# Side-chain replacements in a minibinder against an acetyltransferase

The target is an acetyltransferase.

Target sequence: MEIIIVGNGGHSKVIQDMIDSLKNDSVVAILDDKYQVEFEQNGIKYGPLSLIRKYLYLHTKVVIAIGNNKIRKKIVHSLALKSDQYATLIHPSAVVSSNAKIGNGTVIMPNAVINTEAQIGEHCIINSSAIVEHENQIGHYTHLSPNVTLTGNVTVSEGVHIGAAATVIPNITIGRWSVIGAGSTVIQSIPANCTAVGSPTRIIEKIVIQDKFII

Starting binder, the first template: SYTDEEFENLHQSYLNFDVDDIDDASINFFALKHGLTKAGEDKYIDKDGKKYSVDQIEDIVYELLADYMHSKQ

All structures and outcomes here are computed rather than measured, with each effect drawn from a comparison of predicted interfaces.

## D to K at position 55, E to H at position 58

In binder helix 3, D55 pairs with target R176, and E58 with target K73 and R176, but both lie near the target's acidic E158. Does replacing these acids help?

Predicted binding is greatly reduced, with no reliable placement of the binder. Losing the salt bridges probably outweighs any relief from repulsion.

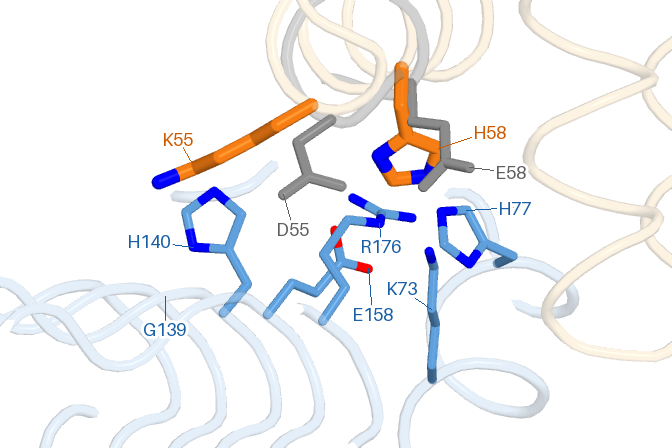
D to K at position 55 and E to H at position 58, with old side chains gray, new ones orange, and target residues, including K73, E158 and R176, blue. Throughout, dashed lines are the polar contacts of just the one model drawn; only those that persist from model to model count as bonds in the text.

## H to Y at position 11, Q to Y at position 73

Binder H11, in helix 1, hydrogen-bonds to the target's S78 backbone, while terminal Q73 grazes target R53. How do tyrosines fare?

They are predicted to be very harmful. Y11 only brushes target S78 and A80, and Y73 has no lasting contact. The lost hydrogen bond may contribute.

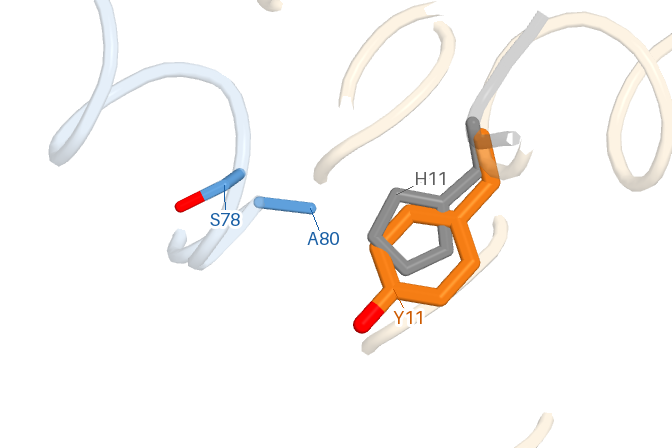
H to Y at position 11, beside target S78 and A80.

## E to W at position 58, M to I at position 69

Binder E58 pairs with target K73 and R176, and M69 rests on target A80. What do hydrophobic replacements do here?

They are predicted to impair binding severely, and no dependable complex emerges. A bulky, uncharged ring may suit this charged patch poorly, though I69 could share the blame.

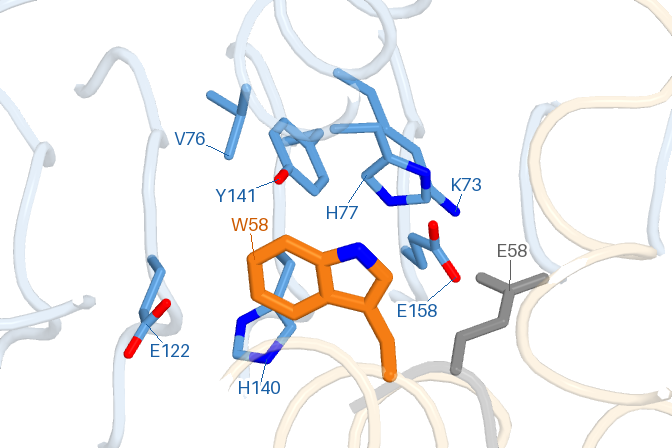
E to W at position 58, among target K73, H77, H140 and E158.

## Y to F at position 14, D to Q at position 24

Binder Y14 lies against target H77 and has a backbone hydrogen bond with target S78. D24, in helix 2, has no regular partner. What follows from changing both?

Predicted binding is improved, and this design becomes the template. F14 keeps those contacts and adds a backbone bond with target K74, as does binder L15. Q24 bonds to the target's K212 backbone, and binder K38 pairs with target D211. Either replacement could underlie the gain.

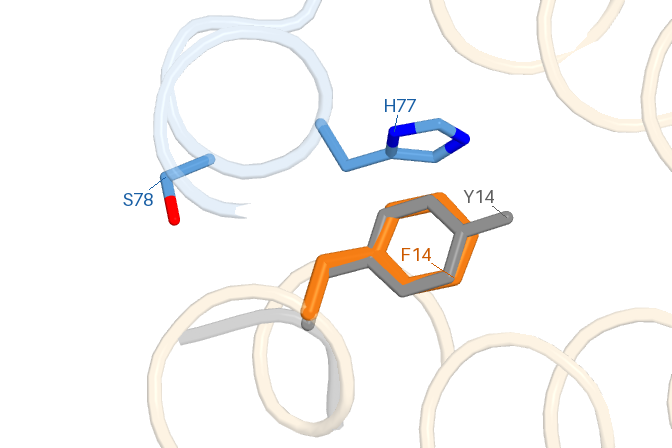
Y to F at position 14, beside target H77 and S78.

## Q to F at position 24, E to L at position 41

Binder Q24 bonds to the target's K212 backbone, and loop residue E41 skims target A192 and N193. Can nonpolar side chains serve instead?

The pair is predicted to be very harmful, leaving the binder's placement uncertain. One possible cause is that phenylalanine cannot supply glutamine's hydrogen bond.

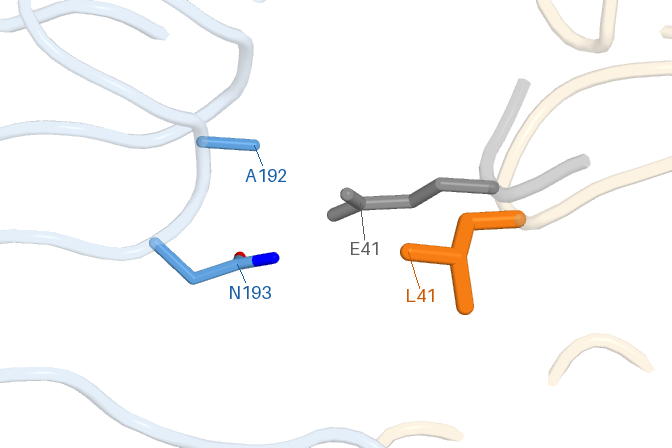
E to L at position 41, overlaid on the template's pose near target A192 and N193.

## F to H at position 14, V to Y at position 19

Binder F14 leans on target H77, while V19 nestles against target K70, K73 and W177. What comes of a more polar ring and a larger side chain?

Predicted binding falls sharply. Without a trustworthy complex, crowding at position 19 and poorer packing at 14 remain guesses.

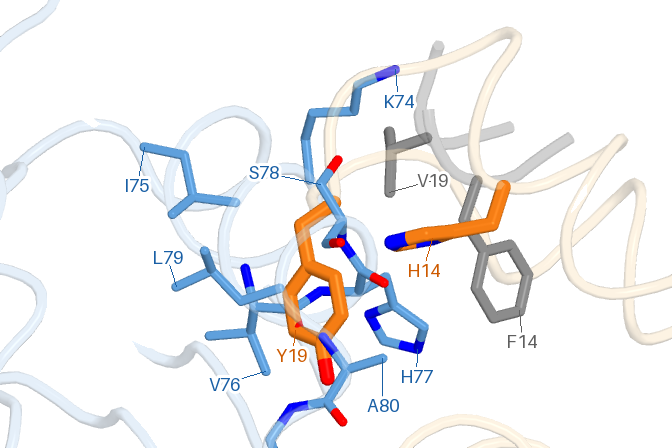
F to H at position 14 and V to Y at position 19, overlaid on the template's pose near target K74, H77 and S78.

## H to K at position 11, A to I at position 31

Binder H11 bonds to the target's S78 backbone, whereas A31, in helix 2, makes no consistent contact. Do lysine and isoleucine fit?

Together they are predicted to impair binding greatly. No clear binding arrangement emerges, so contacts cannot explain the result.

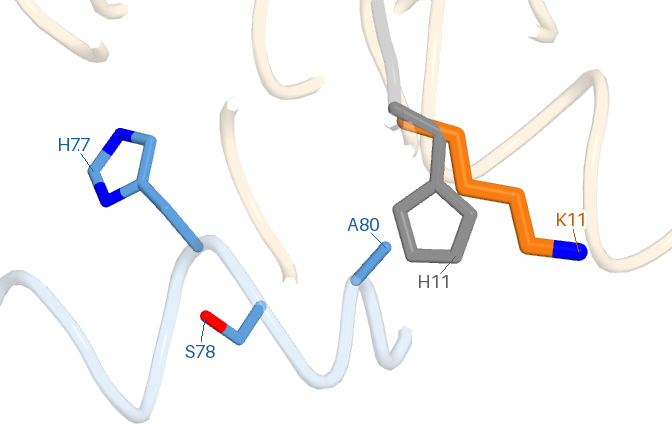
H to K at position 11, overlaid on the template's pose near target H77, S78 and A80.

## Q to I at position 24, L to F at position 36

Binder Q24 bonds to target K212, and loop residue L36 grazes target I215. Is more hydrophobic surface useful?

Predicted binding is much reduced. Neither new residue holds a contact, and binder F14 loses its backbone bond with target S78. Removing glutamine's amide may loosen this edge.

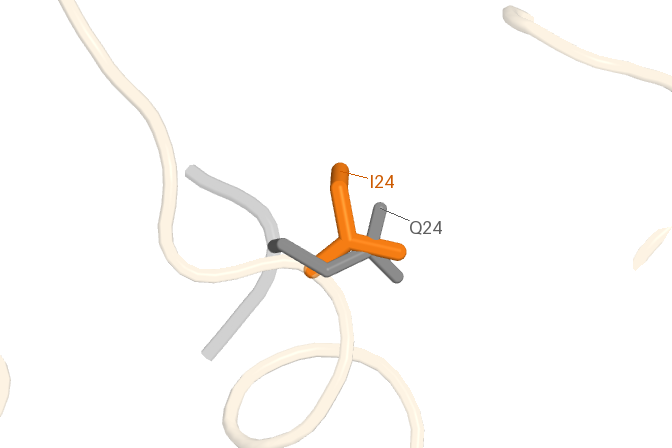
Q to I at position 24, with the template overlaid on the new pose and no target residue close enough to draw.

## E to D at position 58

Binder E58 forms salt bridges with target K73 and R176, close to target E158. What happens when it keeps its charge but loses a methylene?

The replacement is predicted to improve binding and joins the template. D58 keeps K73, gives up R176, and both touches and hydrogen-bonds to target H77. The shorter acid apparently fits better between K73 and H77.

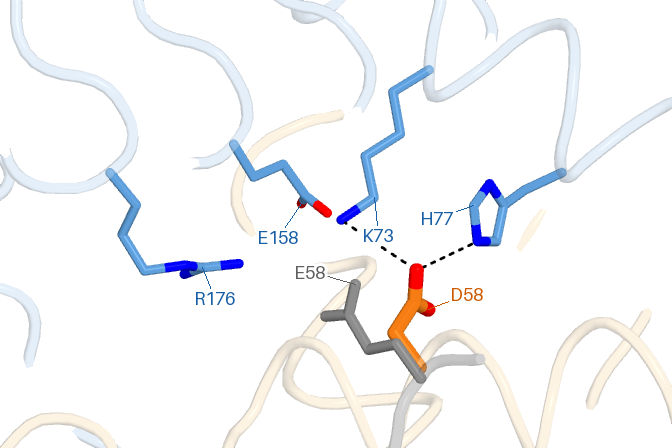
E to D at position 58, among target K73, H77, E158 and R176.

## Q to N at position 24, M to I at position 69

In this template, binder Q24 rests on target D211, and M69 brushes target R53 and A80. Do conservative replacements matter?

These are predicted to be very harmful. I69 keeps the faint contacts, but N24 has no steady partner, and binder F14 and F17 lose backbone bonds to the target. Asparagine may be too short, although its effect is not isolated.

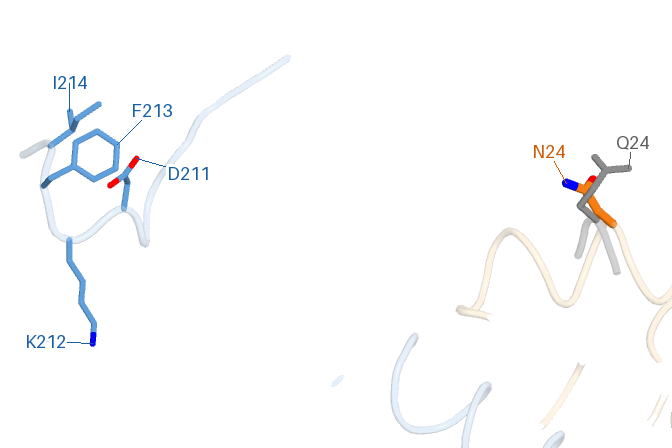
Q to N at position 24, near target D211, K212 and F213.

## F to Y at position 14, M to L at position 69

Binder F14 sits against target H77, while M69 only skims target R53 and A80. What do tyrosine and leucine change?

Predicted binding is essentially unchanged, and the template stays. Y14 still covers H77, and L69 grazes A80, suggesting similar packing. Added contacts from binder D21 and Q24 to target K212 bring no evident benefit.

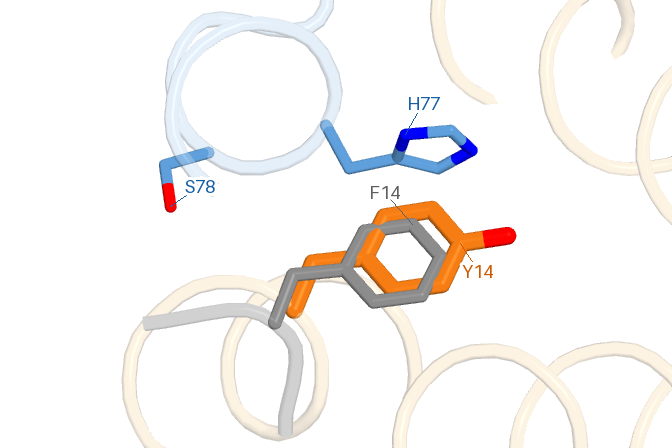
F to Y at position 14, beside target H77 and S78.

## F to Y at position 14, A to N at position 31

Binder F14 contacts target H77 and S78, and A31 has no stable partner. How does tyrosine fare alongside asparagine?

The combination is predicted to be helpful and becomes the template. Y14 preserves its predecessor's contacts, while N31 reaches target F213. Binder D21 pairs with target K212, and binder D42 meets target R176. Since Y14 also appears in the preceding neutral design, N31 is the likelier contributor, but it is never tested alone.

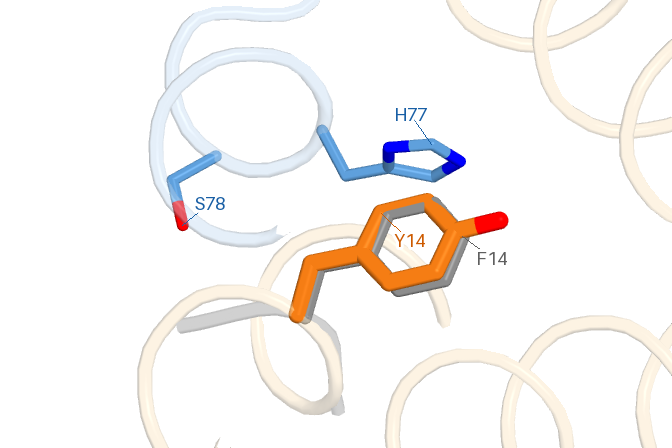
F to Y at position 14, with target H77 and S78.

## I to R at position 22

In binder helix 2, I22 lies against target K74 and H77. Can arginine take its place?

Predicted binding is greatly reduced. R22 shifts to target K70 and W177, and binder D58 loses its packing against H77. Repulsion from K70 and the loss of a compact hydrophobic contact are likely causes.

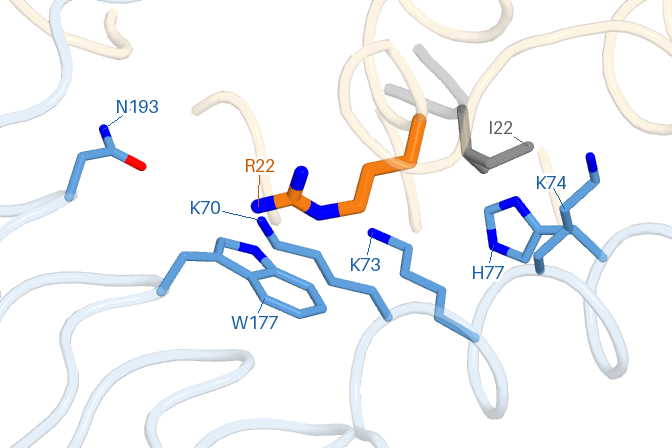
I to R at position 22, among target K70, K74, H77 and W177.

## F to Y at position 17

Binder loop residue F17 makes a backbone hydrogen bond with target K74. Does adding a hydroxyl matter?

It is predicted to be harmless, and the template keeps F17. Y17 makes the same backbone bond, which presumably does not depend on the ring's tip.

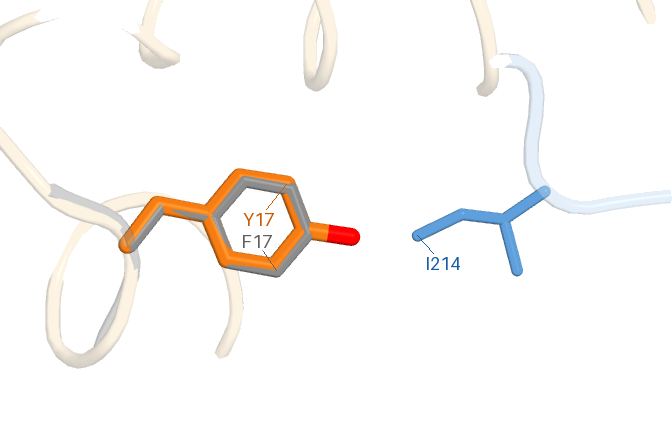
F to Y at position 17, near target I214.

## Y to L at position 14, D to Y at position 42

Binder Y14 covers target H77, and loop residue D42 forms a salt bridge with target R176. What if one site loses a ring and the other gains one?

This is predicted to impair binding. L14 still touches H77, and Y42 lies against target R176 and A192 while bonding to target N193. These contacts apparently cannot offset the loss of D42's salt bridge and of binder D58's hold on H77.

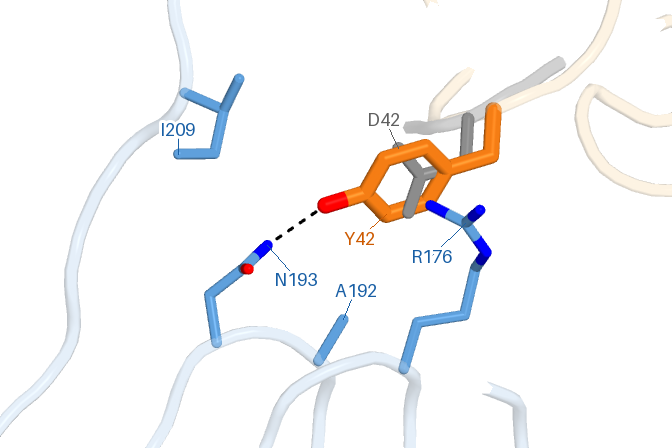
D to Y at position 42, near target R176, A192 and N193.

## D to N at position 42, D to H at position 58

Binder D42 pairs with target R176, while D58 engages target K73 and H77. Are polar side chains enough without the negative charges?

The design is predicted to bind far more weakly. N42 and H58 make only glancing contacts, and binder D20 loses its salt bridge with target K70. This basic surface probably needs at least one of the replaced acids.

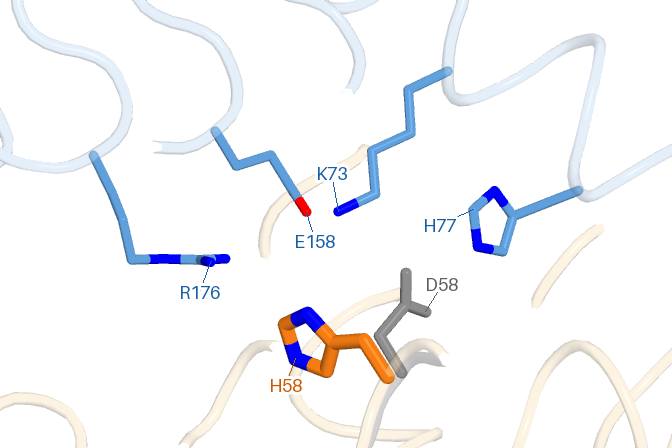
D to H at position 58, among target K73, H77, E158 and R176.

## What this target wants from a binder

The best design overall carries D to Q at position 24, A to N at position 31 and E to D at position 58, with position 14 back at tyrosine. Its predicted binding is greatly improved over the start, and its interface is modelled with confidence.

Final sequence: SYTDEEFENLHQSYLNFDVDDIDQASINFFNLKHGLTKAGEDKYIDKDGKKYSVDQIDDIVYELLADYMHSKQ

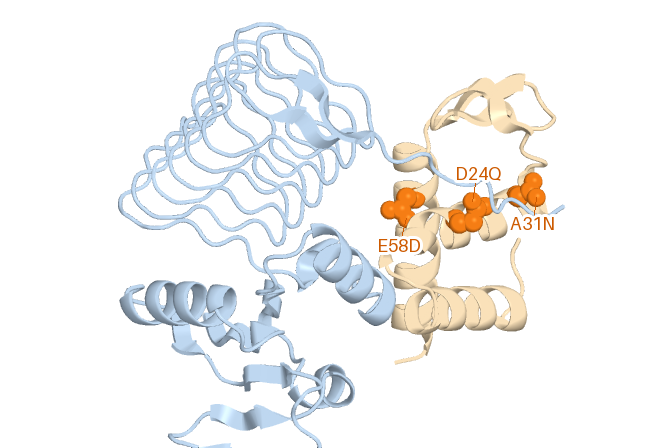
The final complex, with the target pale blue, the binder pale orange and side chains that differ from the start as orange spheres.

The predictions favor acids facing the target's basic residues: binder D20 at K70, D21 at K212, D23 and D58 at K73, D23, D42 and D55 at R176, and D67 at K82. The clearest preference is for aspartate over glutamate at binder position 58.

Around target H77, they favor phenylalanine or tyrosine at binder position 14 and hydrophobic isoleucine at 22, supported by binder Y62, which is never varied. Designs with paired replacements suggest keeping binder H11 for the target's S78 backbone, Q24 for target K212 and N31 for target F213.

The predictions disfavor arginine at binder position 22. With less certainty about individual causes, they also argue against removing the acids at 42, 55 and 58, placing a large ring at 19, or making position 24 hydrophobic or shorter.